Mutational analysis of an antibody Fv designed against a DUF6894 domain-containing protein

The target was a DUF6894 domain-containing protein from Microvirga, with the sequence: MRYYFHLVSDQTQFLDHTGLDIPDLATAKDEVQNTLAQLRRTMDDVEDWAGWRLEVVSSEGSLLCSVSLMATVH

The starting Fv, numbered sequentially along each chain, was: VH: DVQLKQSGPGLVQPSQSLSITCTVSGFPYIQRVIHWVRQSPGKGLEWLGVIYSRGRTDYNAAFISRLTISKDNSKSQVFFKMNSLQANDTGIYYCGREVWLASRLYWGQGTSVTVSS VL: DIQMTQTTSSLSASLGDRVTISCRASQDISYELNWYQQKPDGTVKLLIYYSYQLESGVPSRFSGSGSGTDYSLTISNLEQEDIATYFCQQSYEDPYTFGGGTKLEIK

Backbone model:
């Protein structure tokens, strides 16, 4: 199934028009975690994450996640 | 699409410093994570280091003592400087832009570097 | 670090042939495998990402497959422009690492 990984904030959006064709739901969840880790490294520090969210939707419209990039300090 | 242009001298005298500028156009600041990779004759590709959007760097431990990567975001430029080049540093040096989704690289045209003995 | 192995360092084939280039990771990399083409002039471009996703503008005669530790690039109907060296690269964890390359020549 194809999933679209959108990176959004209040003022700016990076919409994924291509998506990834991912073979199953377990792999899709793994790719969400990998994408979050990559984004957090890319942004350098906490101020870069403020107001940014990863929104992942399937080609069928199912929402897989909507996660703030600041939300993972647990 | 992605525009990475490498500039700087392609020829370097032995034991001198190598300086390469990578100009990145057409992308927002937050997507400007730049890796540096080289290819030596008879070897595969070697990862040298990375500079992230706000200037944090990570280096290959084998190069950390003589490699500096820096950037000027206002000019969309990333600077690569490696000191004390030797004959085994001969090769092609590339900058590569990482995209965050399915982390992949878009490459500059390369800088051929020859260090004679 | 994850070691990437391309056991075939060079390959000769004829125009119109189908060839397969293999790449093995030292651990499971969960489809996080890219293929690059390096032309003789040194130009490098992305062909395949996420094991089997074709990059925009890349001819459909290129395809990728594999999962876990074993991945392949397949080139169908070889053309003269396919003379190049092909590299795999894992993007599963830092530092990103590359296979040793497979040089393709056409007879």
């Amino acid at each position: 199934m194809r999933y679209y990984f959108h990176l959004v904030s209040d003022q700016t959006q990076f919409l994924d028009h291509t998506g990834l064709d991912i073979p199953d739901l377990a792999t899709a969840k793994d790719e969400v975690q990998n994408t979050l880790a990559q984004l957090r490294r890319t942004m350098d520090d906490v101020e870069d994450w403020a107001g940014w969210r990863l929104e992942v939707v399937s080609s069928e419209g199912s929402l897989l996640c909507s996660v703030s990039l600041m939300a993972t300090v647990h | 699409d992605v525009q990475l242009k490498q500039s700087g001298p392609g020829l370097v005298q032995p034991s001198q410093s190598l300086s390469i500028t990578c100009t990145v156009s057409g992308f927002p600041y937050i997507q400007r994570v730049i890796h540096w990779v080289r290819q030596s004759p008879g070897k595969g590709l070697e990862w040298l280091g990375v500079i992230y959007s706000r200037g944090r760097t990570d280096y290959n431990a084998a190069f950390i003592s003589r490699l500096t990567i820096s950037k000027d975001n206002s000019k969309s430029q990333v600077f690569f400087k490696m000191n004390s080049l030797q004959a085994n540093d001969t090769g092609i040096y590339y900058c590569g832009r990482e995209v965050w989704l399915a982390s992949r690289l878009y490459w500059g045209q390369g800088t051929s570097v020859t260090v004679s003995s | 670090d994850i070691q990437m192995t391309q056991t075939t360092s060079s390959l000769s084939a004829s125009l119109g042939d189908r060839v397969t280039i293999s790449c093995r990771a030292s651990q499971d990399i969960s489809y996080e495998l890219n293929w690059y083409q390096q032309k003789p002039d040194g130009t490098v471009k992305l062909l395949i990402y996420y094991s089997y996703q074709l990059e925009s503008g890349v001819p459909s005669r290129f395809s990728g497959s594999g999962s876990g530790t074993d991945y392949s690039l397949t080139i169908s109907n070889l053309e003269q422009e396919d003379i190049a060296t092909y590299f795999c690269q894992q993007s599963y964890e830092d530092p990103y690492t590359f296979g040793g390359g497979t040089k393709l020549e056409i007879k």

Every structure and binding outcome described here came from computation rather than experiment.

The first round tested VH G55N, at a CDR-H2 glycine whose backbone formed a hydrogen bond with target D44. With the mutation introduced, predicted affinity held about steady, and the starting design was retained. Asparagine made the same bond, which, being a main-chain interaction, presumably had little need of a side chain.

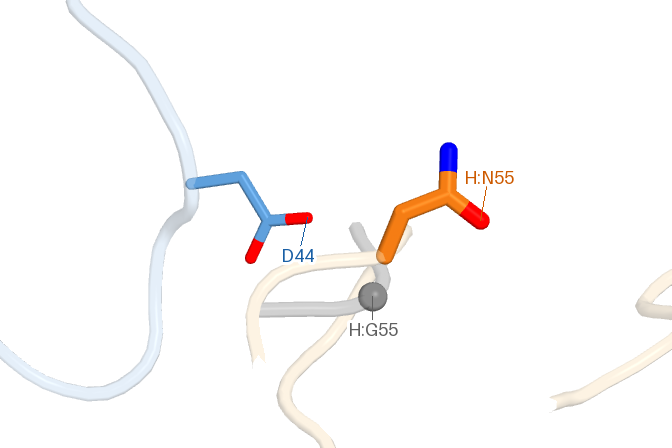
VH G55N beside target D44, with the old side chain in gray, the new one in orange and the target in blue. Here and below, any dashes link polar atoms that lie close in one sampled model; the text follows the consensus of the predictions, so the two can differ.

Round 2 introduced VH P28A in CDR-H1, where the proline rested against target F14. The modeled complex suggested little change in binding, and the mutation was not kept. Alanine had no consistent partner on the target, so the proline's contact appeared dispensable.

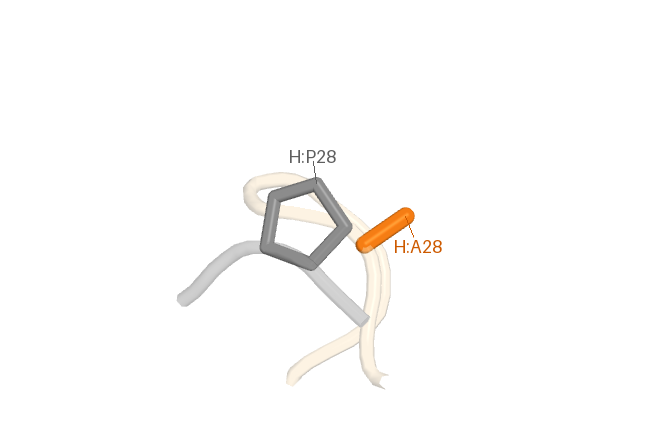
VH P28A, with the old binder superposed on the new pose and no target residue near enough to draw.

In round 3, VL Q53N shortened a CDR-L2 side chain that lay against target L20 and D21 and hydrogen-bonded to the D21 backbone. The variant's predicted hold on the target was stronger, and it became the best design so far. Asparagine preserved these contacts. Elsewhere, VL Y50 gained a hydrogen bond to target E31, VL Y52 reached target P23, and VH W100 lost contact with target F5. The shorter amide may have let the loop settle closer to the target strand.

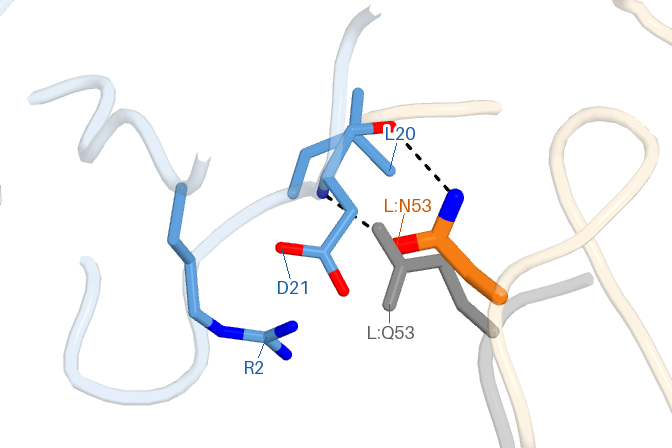
VL Q53N with target R2, L20 and D21.

Round 4 made VL N53G, removing the side chain that met target L20 and D21. The predicted consequence for complex formation was a large loss, and asparagine stayed. The variant could not be placed reliably on the target, so its contacts were unknown. Glycine plausibly both sacrificed the amide's interactions and made the loop more flexible.

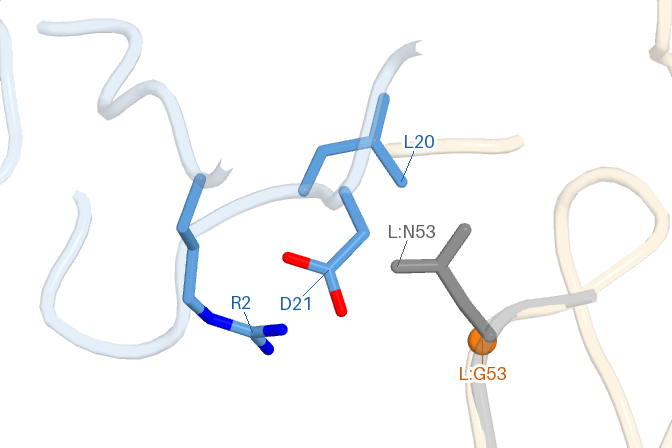
VL N53G superposed on the earlier design's pose, with target R2, L20 and D21.

Round 5 combined VH I30E in CDR-H1 with VL Y31N in CDR-L1. The isoleucine had touched target F14 and M43, and the tyrosine target P23 and T27. Predicted recognition was far poorer than in the best design so far, and both mutations were dropped. Neither new residue engaged the target consistently, and other contacts lapsed, including that of VH A102 with target L20. Placing polar groups against largely nonpolar surfaces was a likely cause, although this round could not divide the cost between them.

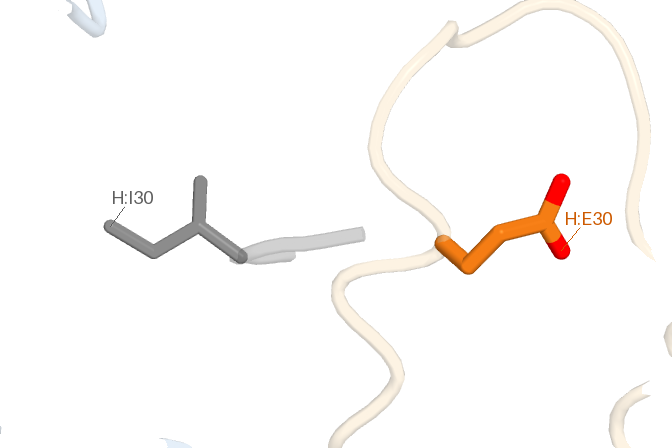
VH I30E, with the old binder superposed on the new pose and no target residue near enough to draw.

Round 6 paired VH W100A with VL Y50N. The CDR-H3 tryptophan had nestled among target L7, T35, L39 and L54, while the CDR-L2 tyrosine covered target L20, I22 and E31 and hydrogen-bonded to the glutamate. Together, the mutations were predicted to disfavor binding severely and were discarded. No dependable bound structure emerged. Removing the aromatic rings probably left hydrophobic surface uncovered, but neither loss was isolated.

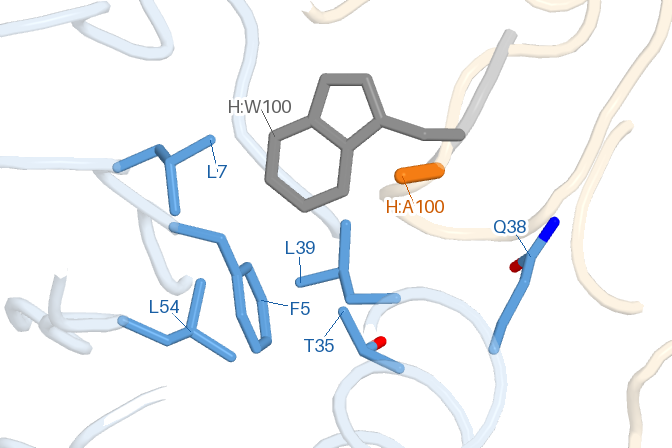
VH W100A with target F5, L7, T35, Q38, L39 and L54.

Round 7 tested VL Y50F, deleting only the hydroxyl that bonded to target E31. With this change, computed affinity stayed roughly level, and tyrosine was retained. Phenylalanine still covered target L20, I22 and E31, which suggested that the ring mattered more than the hydrogen bond.

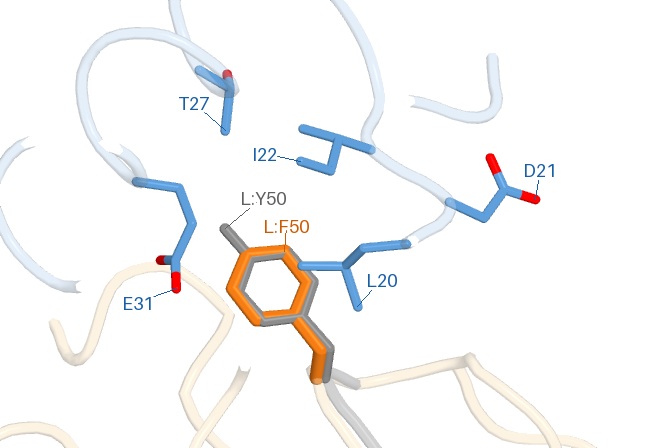
VL Y50F with target L20, D21, I22, T27 and E31.

Round 8 introduced VH I30L and VH R54K. The isoleucine had contacted target F14 and M43, while the CDR-H2 arginine lay along target D44 and D45, bonded to D44 through its backbone and formed a salt bridge with target E47. The model suggested essentially unaltered binding, and neither mutation was adopted. Leucine met target W49 instead, and lysine merely rested against D44. The contacts did not explain why the lost polar interactions cost so little.

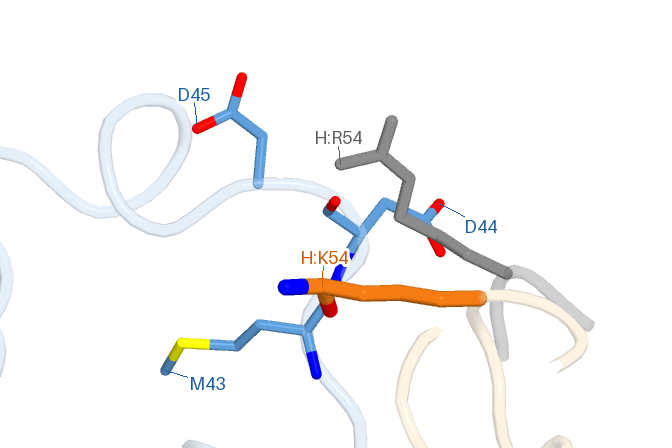
VH R54K with target M43, D44 and D45, the old binder superposed on the new pose.

Round 9 examined VH R54K alone, at the arginine facing target D44, D45 and E47. The binder's predicted hold was about the same, and arginine remained. This time lysine kept the backbone bond and the packing, and formed salt bridges with target D45 and D48. This acidic stretch apparently offered alternative partners to either positive side chain.

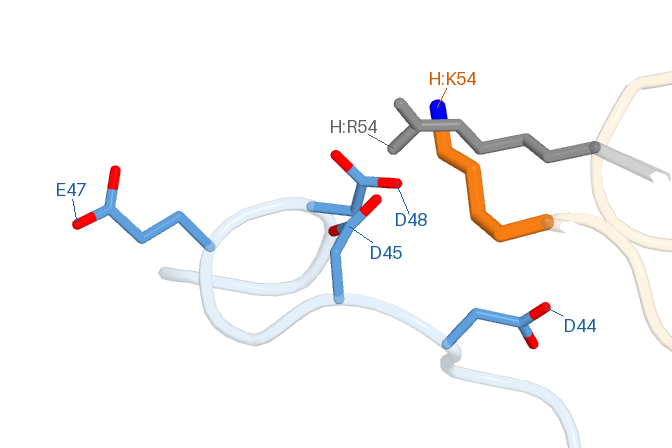
VH R54K with target D44, D45, E47 and D48.

Round 10 joined VH S103V in CDR-H3 to VL Y92S in CDR-L3, at residues that only grazed target Q38 and N34, respectively. The pair made no appreciable difference to predicted complex formation and was not kept. Valine still only brushed Q38, and serine found no lasting contact. VH S53 gained hydrogen bonding to the target T42 backbone, while some packing was lost elsewhere. Both mutated side chains seemed too marginally engaged to matter much.

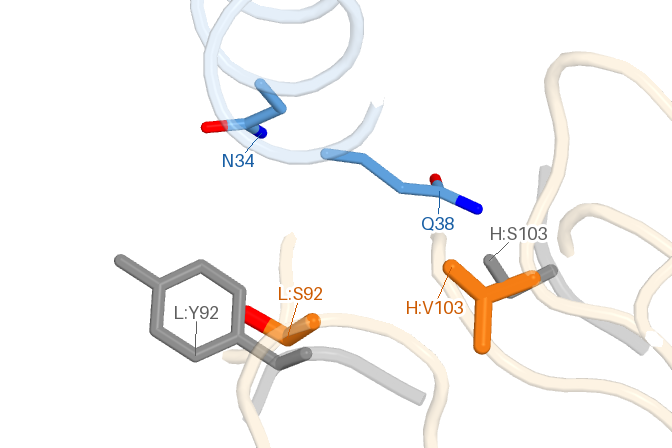
VH S103V and VL Y92S with target N34 and Q38.

In round 11, VH Y52N replaced a CDR-H2 ring that leaned on target T42 and D44. Predicted recognition roughly equaled that of the best design so far, which stood. Asparagine touched T42 and hydrogen-bonded to its backbone, while VH R56 exchanged its hydrogen bonds for a salt bridge with target D44. The new polar contacts may have offset those lost.

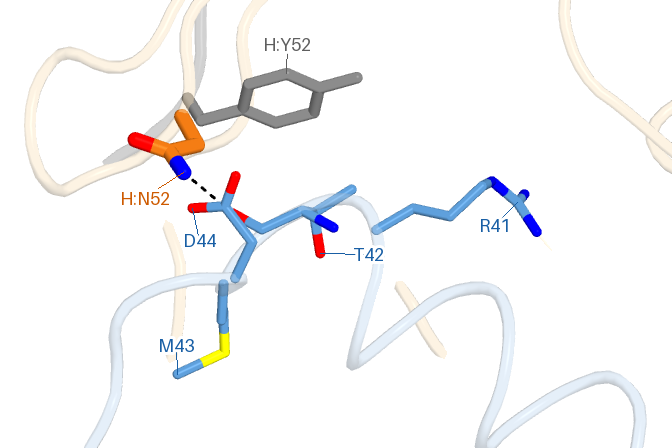
VH Y52N with target R41, T42, M43 and D44.

Round 12 made VL Y52F in CDR-L2, where tyrosine lay across target D21, I22 and P23 and hydrogen-bonded to the backbone of D21 and I22. The mutation had a roughly neutral influence on predicted binding and was set aside. Phenylalanine stayed against D21 and P23 without those bonds, implying that the hydroxyl contributed little overall.

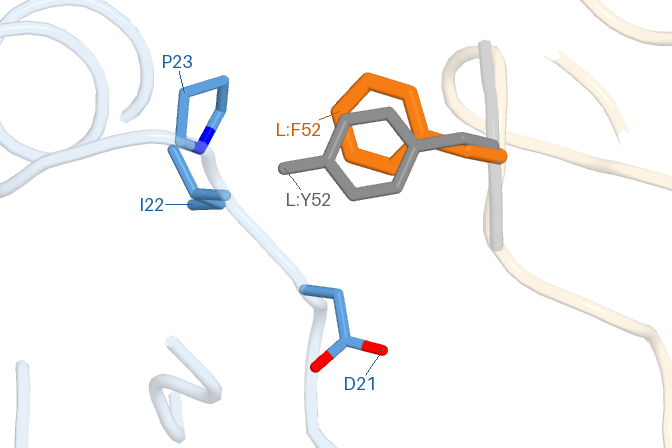
VL Y52F with target D21, I22 and P23.

Round 13 tested VL Y49F, at a framework residue adjoining target L20. With phenylalanine in place, modeled affinity hardly moved, and tyrosine was kept. The ring still met L20, a nonpolar contact that presumably did not require the hydroxyl.

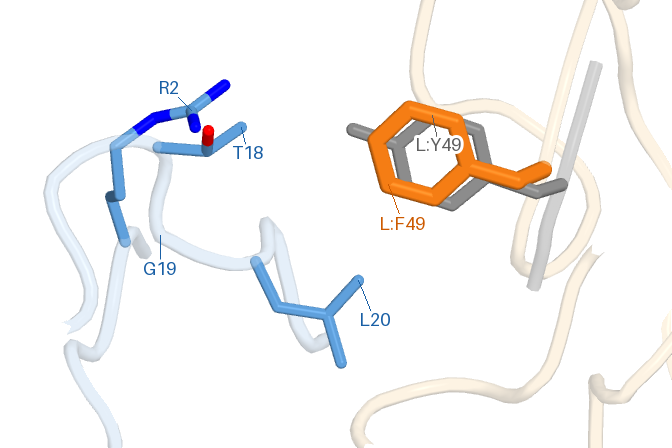
VL Y49F with target R2, T18, G19 and L20.

Round 14 introduced VL Y31N alone, replacing the ring that sat on target P23 and T27. The modeled complex indicated looser binding, and the mutation was rejected. Asparagine made no persistent contact, and VL Y52 also lost touch with target P23. The short polar side chain probably could not span the gap. The larger loss in round 5 suggested that VH I30E had added a cost there.

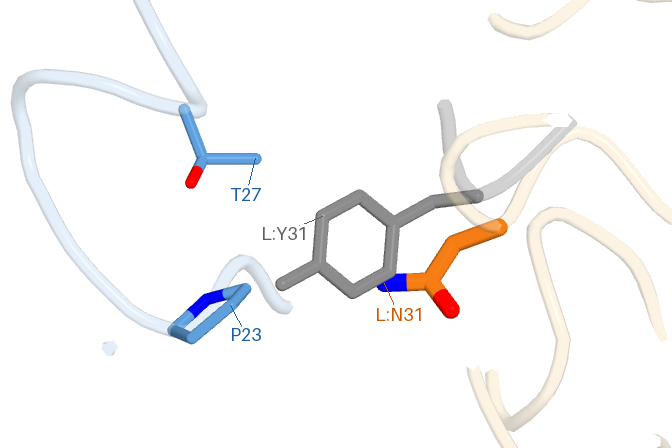
VL Y31N with target P23 and T27.

In round 15, VH A102I enlarged a CDR-H3 residue that abutted target L20. The variant's predicted hold was weaker, so alanine stayed. Isoleucine still touched L20, and the VH L101 backbone gained a hydrogen bond to target T35, but VH R54 lost contact with target D45 and VH R56 its backbone bond to target D44. The extra bulk may have nudged the binder out of its fit.

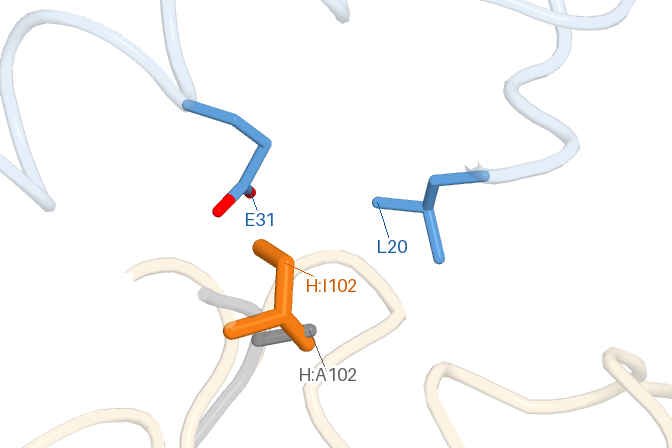
VH A102I with target L20 and E31.

Round 16 combined VH S103P with VL Y52R. The serine had skimmed target Q38, and the tyrosine had spanned target D21 to P23, bonding to the backbone there. The predicted result was a gain in complex formation, and both mutations joined VL Q53N in the best design so far. Proline settled against Q38, although VL Y96 lost its hydrogen bond to that residue. Arginine formed a salt bridge with D21 while still touching P23. Charge pairing, a stiffer and better packed CDR-H3, or both could have been responsible.

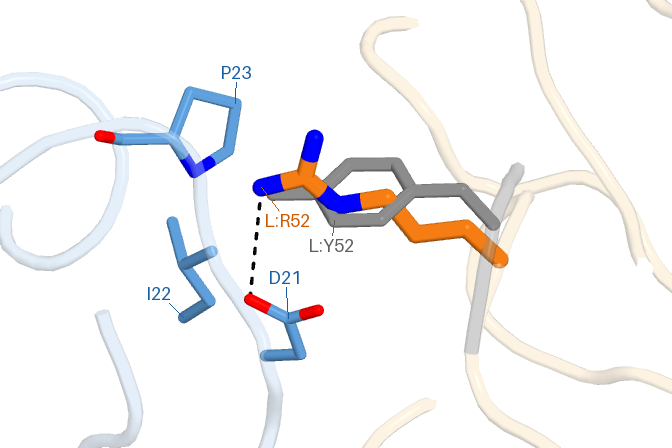
VL Y52R with target D21, I22 and P23.

Round 17 paired VH A102V with VL Y50L. Both original residues touched target L20, and the tyrosine also engaged target I22 and E31. Predicted recognition fell far below that of the best design so far, and the pair was discarded. Both replacements still reached L20, and leucine kept I22 but lost E31 entirely, while VH W100 lost target L39. Crowding by valine, as inferred for isoleucine, and removal of the flat ring were both plausible causes that could not be separated.

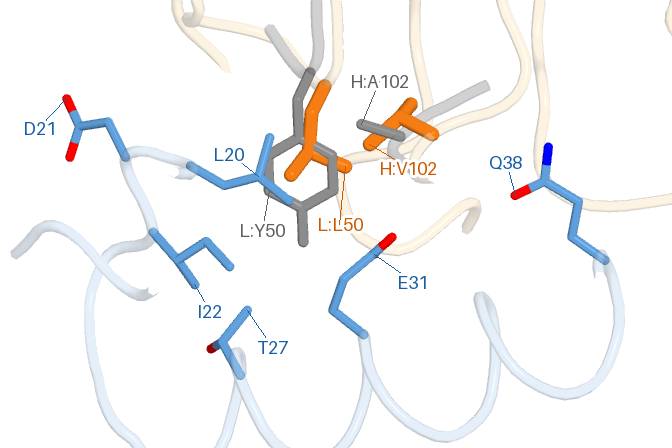
VL Y50L and VH A102V with target L20, D21, I22, T27, E31 and Q38.

Round 18 introduced VH L101P in CDR-H3, where leucine contacted target F5 and D16. The mutation was predicted to favor binding greatly and was carried forward. Proline lay against target F5 and L20. Among other shifts, VH W100 traded target T35 for Q38, and VH S53 gained a main-chain hydrogen bond with target T42. Proline's compact ring may have suited this nonpolar patch while holding the loop in a shape that presented the neighboring tryptophan well.

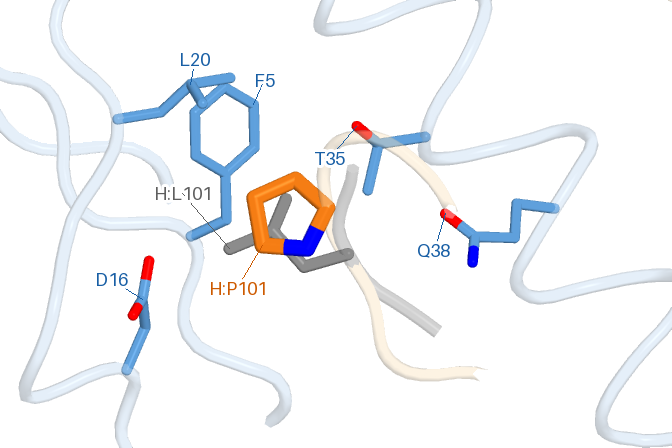
VH L101P with target F5, D16, L20, T35 and Q38.

The best design overall carried VH L101P, VH S103P, VL Y52R and VL Q53N, and was predicted to bind far better than the starting Fv. Its sequence was: VH: DVQLKQSGPGLVQPSQSLSITCTVSGFPYIQRVIHWVRQSPGKGLEWLGVIYSRGRTDYNAAFISRLTISKDNSKSQVFFKMNSLQANDTGIYYCGREVWPAPRLYWGQGTSVTVSS VL: DIQMTQTTSSLSASLGDRVTISCRASQDISYELNWYQQKPDGTVKLLIYYSRNLESGVPSRFSGSGSGTDYSLTISNLEQEDIATYFCQQSYEDPYTFGGGTKLEIK

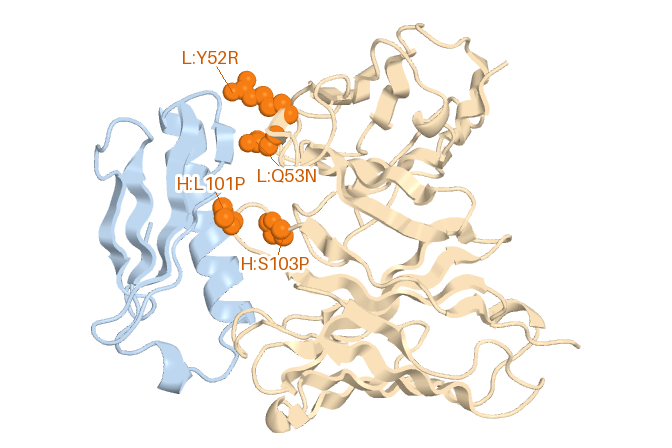
The final complex, with the target in pale blue, the binder in pale orange and the side chains that differ from the start as orange spheres.

Taken together, the predictions favored a binder that covered the target's nonpolar strand and helix surface with a closely fitted CDR-H3. Tryptophan at VH 100 spread over target residues including F5, L7, F14 and L39, although it was never mutated alone. Proline was strongly preferred to leucine at VH 101, and a small alanine at VH 102 suited target L20. Proline at VH 103, against target Q38, was favored jointly with arginine at VL 52, opposite target D21.

In VL, the predictions also favored a short amide at position 53 to meet the target D21 backbone, tyrosine at position 31 over target P23 and T27, and an aromatic ring at position 50 over target L20, I22 and E31. The hydroxyls at VL 49, 50 and 52 were individually dispensable. CDR-H2 was more permissive, accepting either arginine or lysine at VH 54 beside the target's acidic stretch from D44 to D48. The models argued against glycine at VL 53, asparagine at VL 31 and branched bulk at VH 102. On the weaker evidence of paired mutations, they also argued against a negative charge at VH 30 and against giving up the aromatic rings at VH 100 and VL 50.